Mutations in an antibody Fv against a PfkB domain protein

The target was the carbohydrate kinase PfkB domain-containing protein from Oliverpabstia intestinalis.

Target sequence: MRLAAIGDNCVDFYEKQGWAYPGGNAVNVAAYGRQLGMDAAYLGWIGTDNFGDMMQEKLKEQDVETVRMQRKQGKTAITYIELLDGDRKFGEDFLNVLEGFQLSDGDLQYLAGFLNKALEGEPLKRCMEAGAKKAALTISHFGAW

Starting Fv, numbered sequentially along each chain: VH: QVQLQESGPGLVAPSQSLSITCTVSGFSLTSAKVNWVRQPPGKGLEWLGMIWYDGDTYYNSALKSRLSISKDNSKSQVFLKMNSLHTDDTARYYCARLKPLRLAYWGQGTTVTVSS VL: DIVLTQSPASLSASVGETVTITCRASGNIYELIAWYQQKQGKSPQLLVYYADYLEDGVPSRFSGSGSGTQYSLKINSLQPDDFGSYYCQHRYGPPLTFGGGTKLEIK

Backbone model:
Amino acid sequence: MRLAAIGDNCVDFYEKQGWAYPGGNAVNVAAYGRQLGMDAAYLGWIGTDNFGDMMQEKLKEQDVETVRMQRKQGKTAITYIELLDGDRKFGEDFLNVLEGFQLSDGDLQYLAGFLNKALEGEPLKRCMEAGAKKAALTISHFGAW
Amino acid sequence: QVQLQESGPGLVAPSQSLSITCTVSGFSLTSAKVNWVRQPPGKGLEWLGMIWYDGDTYYNSALKSRLSISKDNSKSQVFLKMNSLHTDDTARYYCARLKPLRLAYWGQGTTVTVSS
Amino acid sequence: DIVLTQSPASLSASVGETVTITCRASGNIYELIAWYQQKQGKSPQLLVYYADYLEDGVPSRFSGSGSGTQYSLKINSLQPDDFGSYYCQHRYGPPLTFGGGTKLEIK
């Protein structure tokens, strides 16, 4: 089973503790999918900063495909988080490079190929060639979870 | 309009305690983080500590045993107390509001002289 | 604790010159650094935060740069109003230490 997660990422910054971790809903779904034994890819934008380096490195350590995790000039998104009696309280966000996030034709081709390759068990080349025909079907499988 | 104003004793004898009040307006201490910074004459800025909106405090490691920061949310006041003063504690003392990534709002500072 | 080593400690320059002040951190601070200007007898004023974001109202002749452990503040075309002291401060969690400062004096 293959899973593609799109868009939302940030560094979760715990200011009191000086801790920084990868976060964001789409990034977490991709990482969790890998932990469940799925092939997973993440598509989105990170900055050219050190937090961008950290995000990419951590996703690679989880074996998430990052071919469409693109570096955009600027800062990676960051969310301030506090621990209050063990619970997470979300503070101020800075979307930074994500303010302009859009899927390109290349992203759509990758999605179609990646998800089609997973369903058919075909090489990457065939996934790219078949991708546009099946992109809508594969995307709707995500909503059936 | 965000404002911070320090009020302190001016002159204090060695071995005594220092108490400085930071009075704030234009924001609530229940949603803010306040820092204390000092500057000895002719020297650089030294971070002393901070208090979070929930009352948690953090201190300069070298001064921790002598420092206490507290607040009264209803009076819009933050307090700095320093015990066992030395002449080296002579400085201008500032309070400043912490915003994410920066200290954006500073008080005018109050000068404290520690002298016999 | 993160230690910030700021250099030079003092600098003399003429109006119109371009100067650069550096700040080295003892560990990676992920661009979580701010720069402050302090004029004689005044409170510090924020210039730059997040390494290269310019605070509203600060002239564009000020710029910050750097990553990891190495950071700089650049002042193009010095004006008479730019003389004073400059401080870096990291924001990567308490203690939020300052650099030692740079005194910028008119030649």

All structures were computer models, and all effects on binding were predicted from them rather than measured.

The VH Thr57Ala + VH Leu101Pro variant made a stronger predicted interaction than the starting design. Position 57 in CDR-H2 had no steady contact before or after. In CDR-H3, Leu101 had packed against target Tyr80 and made a backbone hydrogen bond to it, whereas proline lay against target Phe94. VH Lys33 gained a salt bridge to target Glu82, and VL Asn28 a hydrogen bond to target Asn50, while VH Pro100 lost its packing on target Glu92 and Phe94. The benefit may have come from this wider resettling. Both mutations were carried forward as the incumbent.

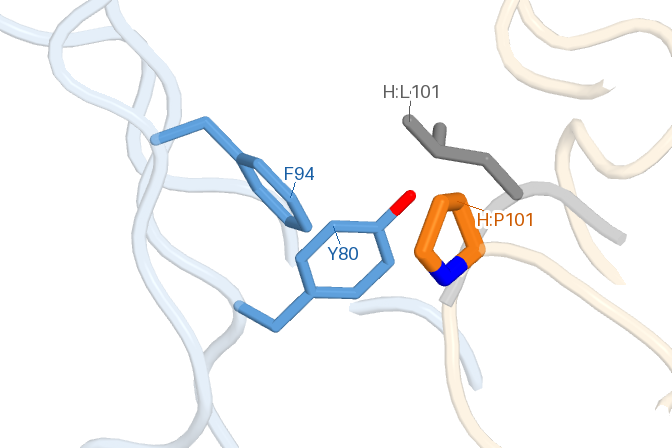
VH Leu101Pro beside target Tyr80 and Phe94, with the old side chain gray, the new one orange and target residues blue. Only one of the repeated predictions is pictured each time, with dashes for its possible hydrogen bonds; the discussion ignores those that don't recur across predictions.

VH Asp56Asn + VL Tyr30Thr + VL Leu32Ile sent predicted affinity far below the incumbent's. Asp56 in CDR-H2 had formed a salt bridge with target Lys16. In CDR-L1, Tyr30 had covered target Asn50 and Phe51, and Leu32 target Phe13 and Phe51. The variant could not be placed reliably, so its contacts were unknown, but losing a charge pair while reshaping the cover over two aromatic rings was a plausible cause.

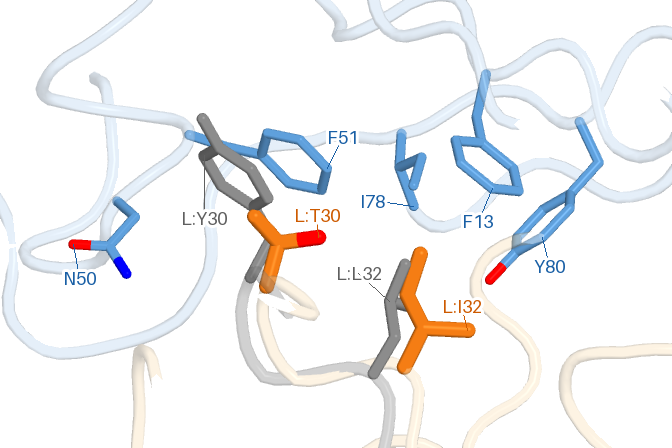
VL Leu32Ile and VL Tyr30Thr near target Phe13, Asn50 and Phe51.

VH Pro100Gln + VL Gly93Glu made the modelled binder much less sticky than the incumbent. The glutamine kept proline's contact with target Tyr80 and added target Glu15, while position 93 in CDR-L3 remained peripheral. VH Lys99 gained a salt bridge to target Glu92, but VH Lys33 lost its bridge to target Glu82. These exchanges did not explain so large a drop, though replacing either proline or glycine can change a loop's preferred shape.

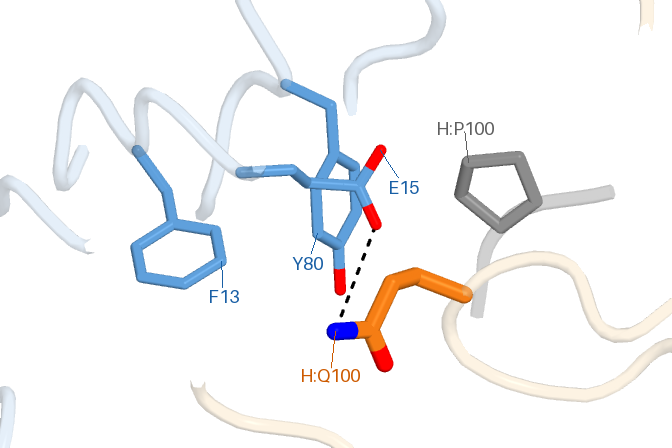
VH Pro100Gln with target Phe13, Glu15 and Tyr80.

VH Asp54Ser + VL Glu31Thr + VL Tyr53Trp was predicted to be strongly affinity-reducing. In the incumbent, Asp54 paired with target Lys16, Glu31 hydrogen-bonded to the side chain and backbone of target Asn50, and Tyr53 in CDR-L2 lay against target Lys75 and bonded to target Asn96. No dependable pose emerged. Serine lacks the charge, threonine the reach and tryptophan the hydroxyl, so any of these polar links could have failed.

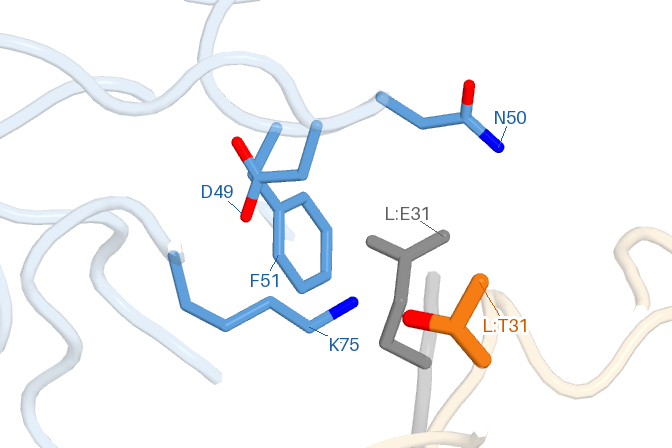
VL Glu31Thr with target Asp49, Asn50, Phe51 and Lys75.

Given VH Asp56Asn + VH Pro100Leu, the binder was expected to bind worse than the incumbent. Neutral Asn56 only grazed target Lys16, giving up both the packing and the salt bridge. Leu100, like glutamine before it, touched target Glu15 as well as Tyr80. The lost charge pair was the most visible cost, although removing the proline may also have contributed.

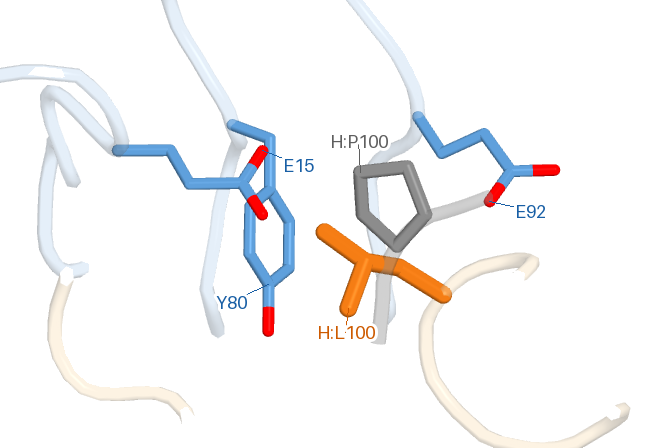
VH Pro100Leu with target Glu15, Tyr80 and Glu92.

The VL Asn28Asp + VL Leu32Lys + VL Gly93Val variant made a far weaker predicted interaction than the incumbent. Asn28 had hydrogen-bonded to target Asn50, Leu32 had rested on target Phe13 and Phe51, and Gly93 had only brushed the surface. The new pose was uncertain, but pressing a charged lysine against two phenyl rings would probably carry a desolvation cost.

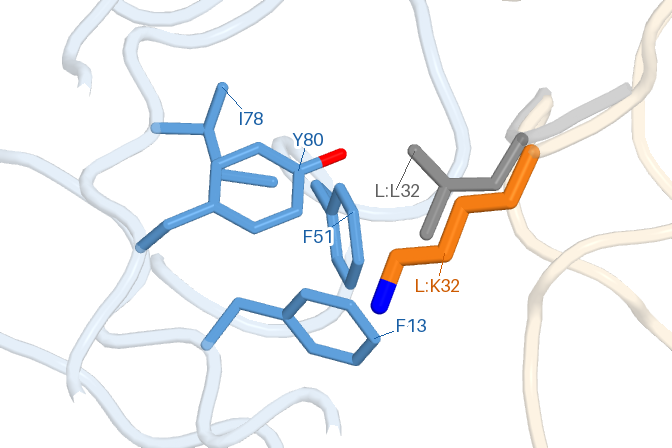
VL Leu32Lys laid onto the incumbent's pose, near target Phe13, Phe51, Ile78 and Tyr80.

VL Tyr30Phe + VL Arg91His moved predicted affinity up, and the variant became the incumbent. Phe30 kept the packing on target Asn50 and Phe51, suggesting that the ring mattered and the hydroxyl was dispensable. His91 in CDR-L3, like arginine, only skimmed target Phe13. Its neighbor VL Tyr92 gained packing and a backbone hydrogen bond at target Gly18, and VH Pro100 reached target Glu15, so the benefit may have been indirect.

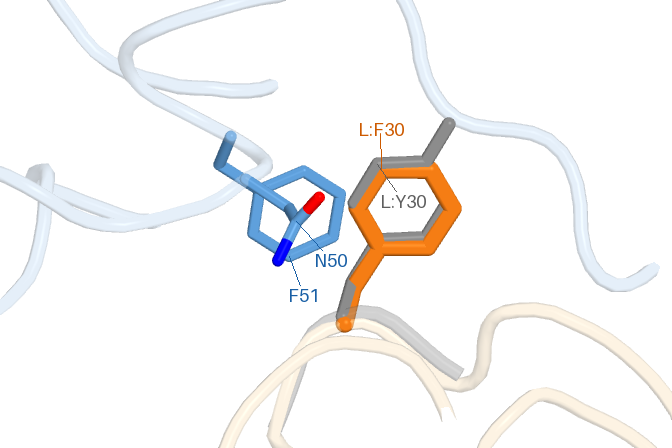
VL Tyr30Phe with target Asn50 and Phe51.

VH Trp52Gly + VH Leu98His + VL Glu31Gly left the modelled binder less sticky than the incumbent. Trp52 in CDR-H2 had packed against target Glu15 and Lys16 and hydrogen-bonded to target Glu82, while Glu31 had held target Asn50. Neither glycine kept a steady contact. His98 bonded to target Glu15, which leucine had hardly reached, and the backbone of VL Gly68 picked up target Asn50. These gains apparently fell short of replacing the two side chains.

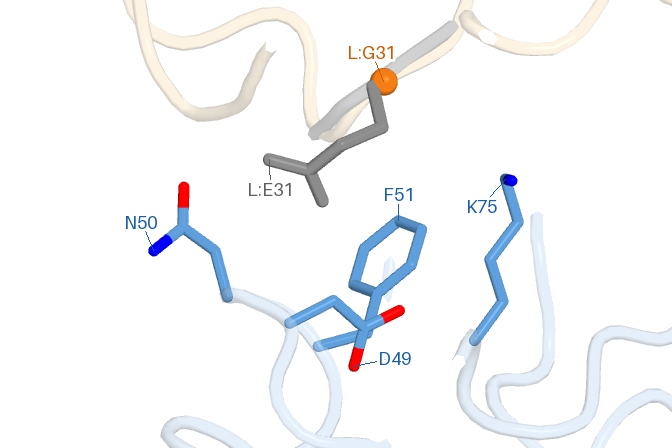
VL Glu31Gly with target Asp49, Asn50, Phe51 and Lys75.

VH Tyr58His + VH Pro101Tyr + VL Tyr92Ile was computed to be strongly affinity-reducing. In the incumbent, Tyr58 lay against target Lys16, Tyr92 covered target Phe13 and Gly18, and Pro101 made only glancing contact with target Tyr80 and Phe94. The variant had no trustworthy pose. It may have suffered from losing two broad packing surfaces, from added bulk in CDR-H3, or both.

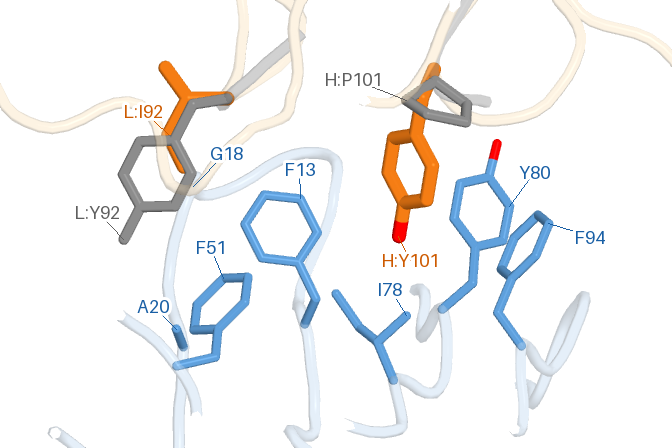
VL Tyr92Ile and VH Pro101Tyr near target Phe13, Gly18, Tyr80 and Phe94.

Given VH Pro101Tyr + VL Asn28His, the binder was expected to bind far worse than the incumbent. Asn28 had supplied a hydrogen bond to target Asn50, and the new contacts could not be established. A second large loss involving Tyr101 suggested that proline's compactness or rigidity mattered despite its light contact, although neither variant isolated that mutation.

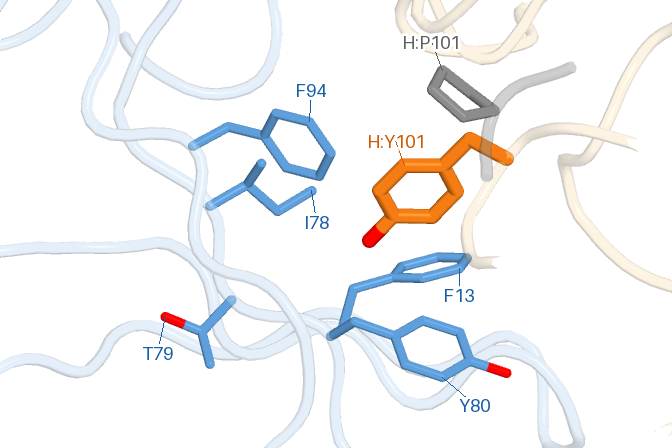
VH Pro101Tyr near target Ile78, Tyr80 and Phe94.

The VL Ala51Ser + VL Tyr92Phe + VL Leu96Tyr variant gained predicted strength over the incumbent and replaced it. Position 51 in CDR-L2 made no steady contact either way. Phe92 kept the packing on target Phe13 and Gly18 but gave up the hydrogen bond to the Gly18 backbone. Also in CDR-L3, Tyr96 hydrogen-bonded to target Glu15, where leucine had made no lasting contact. A hydroxyl reaching a carboxylate was a plausible source of the gain, but the mutations were only tested together.

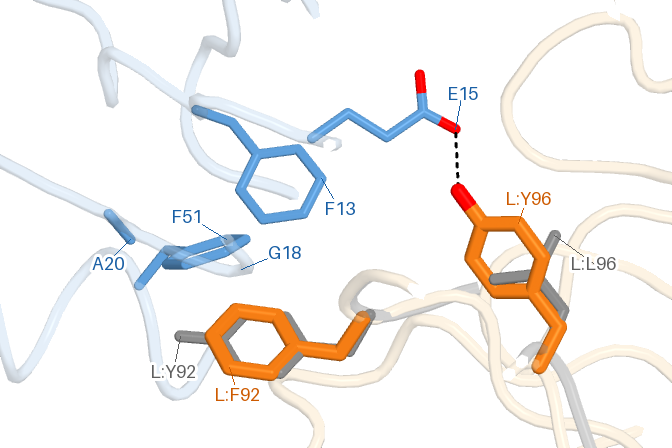
VL Tyr92Phe and VL Leu96Tyr near target Phe13, Glu15 and Gly18.

VL Phe30Leu + VL Glu31Arg + VL Tyr53Gly brought predicted affinity sharply down from the incumbent's. The mutations removed the rings lying against target Phe51 and Lys75, along with the carboxylate bonded to target Asn50. Glu31 had sat close to the like charge of target Asp49, so arginine might have seemed a better partner. Any such benefit did not rescue this combination, whose pose remained unresolved.

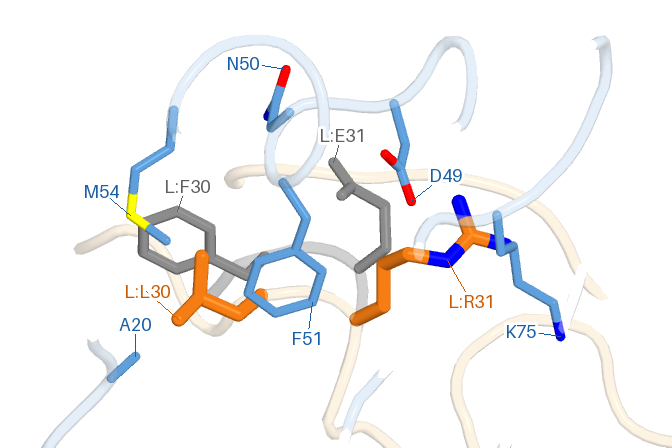
VL Glu31Arg and VL Phe30Leu near target Asp49, Asn50, Phe51 and Lys75.

VL Leu32Lys + VL Asp52Ser + VL Phe92Thr rendered the modelled binder far less sticky than the incumbent. Leu32 and Phe92 had both packed against target Phe13, and Asp52 in CDR-L2 had formed a salt bridge with target Lys75. No reliable pose was found. Polar side chains probably suited the aromatic patch poorly, and serine could not replace the charge.

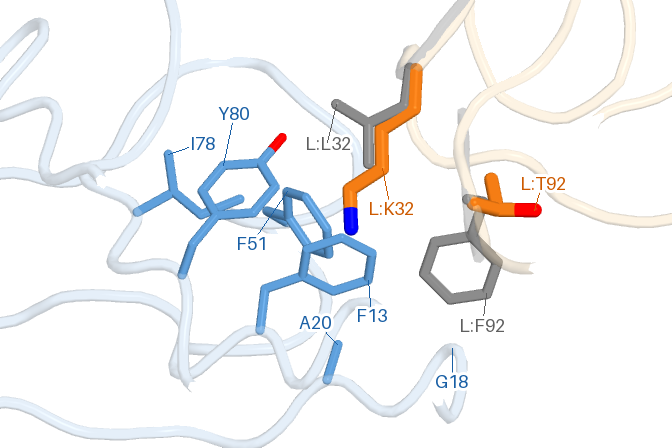
VL Leu32Lys and VL Phe92Thr laid onto the incumbent's pose, near target Phe13, Gly18 and Phe51.

VH Trp52Glu + VH Tyr58Gln + VL Tyr53Asp was predicted to be strongly affinity-reducing. In the incumbent, the two VH rings packed against target Lys16 and the VL ring against target Lys75. The new arrangement was uncertain, but the result suggested that extra acids could not substitute for rings along these lysines. The new VH Glu52 may also have been repelled by target Glu15 and Glu82.

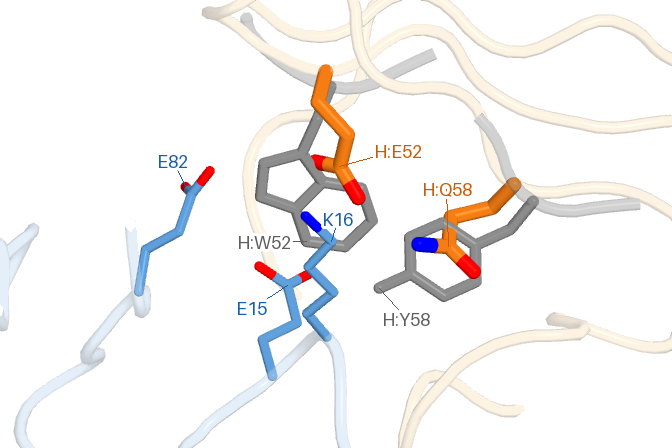
VH Trp52Glu and VH Tyr58Gln with target Glu15, Lys16 and Glu82.

Given VL Phe30Val + VL Phe92Tyr, the binder was expected to bind worse than the incumbent. Val30 still touched target Phe51 but no longer Asn50. Nearby, VL Glu31 lost its hydrogen bonds to target Asn50, and VL Leu32 came off target Phe51. Tyr92 retained target Phe13 but not Gly18. Since earlier incumbents had carried Tyr92, a loosening of CDR-L1 around the smaller valine seemed the likelier cause.

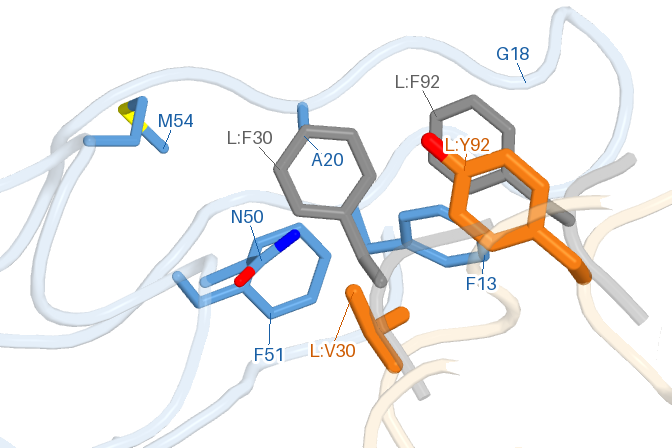
VL Phe92Tyr and VL Phe30Val near target Phe13, Gly18, Asn50 and Phe51.

The best design overall carried VH Thr57Ala + VH Leu101Pro + VL Tyr30Phe + VL Ala51Ser + VL Arg91His + VL Tyr92Phe + VL Leu96Tyr. It had a confidently modelled interface and was predicted to bind far better than the start.

Final sequence: VH: QVQLQESGPGLVAPSQSLSITCTVSGFSLTSAKVNWVRQPPGKGLEWLGMIWYDGDAYYNSALKSRLSISKDNSKSQVFLKMNSLHTDDTARYYCARLKPPRLAYWGQGTTVTVSS VL: DIVLTQSPASLSASVGETVTITCRASGNIFELIAWYQQKQGKSPQLLVYYSDYLEDGVPSRFSGSGSGTQYSLKINSLQPDDFGSYYCQHHFGPPYTFGGGTKLEIK

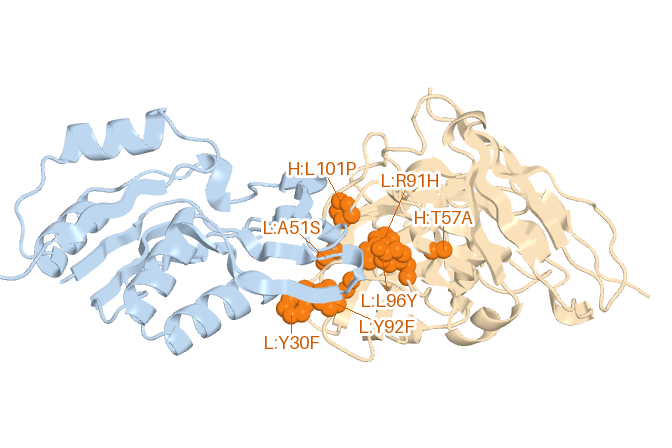
The final complex, with the target pale blue, the binder pale orange and side chains that differ from the start as orange spheres.

The predictions favored both acids and aromatic rings around the target's lysines: VH Asp54, Asp56, Trp52 and Tyr58 at target Lys16, and VL Asp52, Tyr50 and Tyr53 at target Lys75. They favored hydrophobic cover for target Phe13 and Phe51, with rings at VL 30 and 92 and leucine at VL 32. The preferred polar partners were VH Lys33 for target Glu15 and Glu82, VL Tyr96 for target Glu15, and VL Asn28 and Glu31 for target Asn50. Although mutations always came in groups, the predictions argued against shrinking the contact rings, neutralizing the salt bridges, putting charge on the aromatic patch, or replacing the prolines at VH 100 and 101.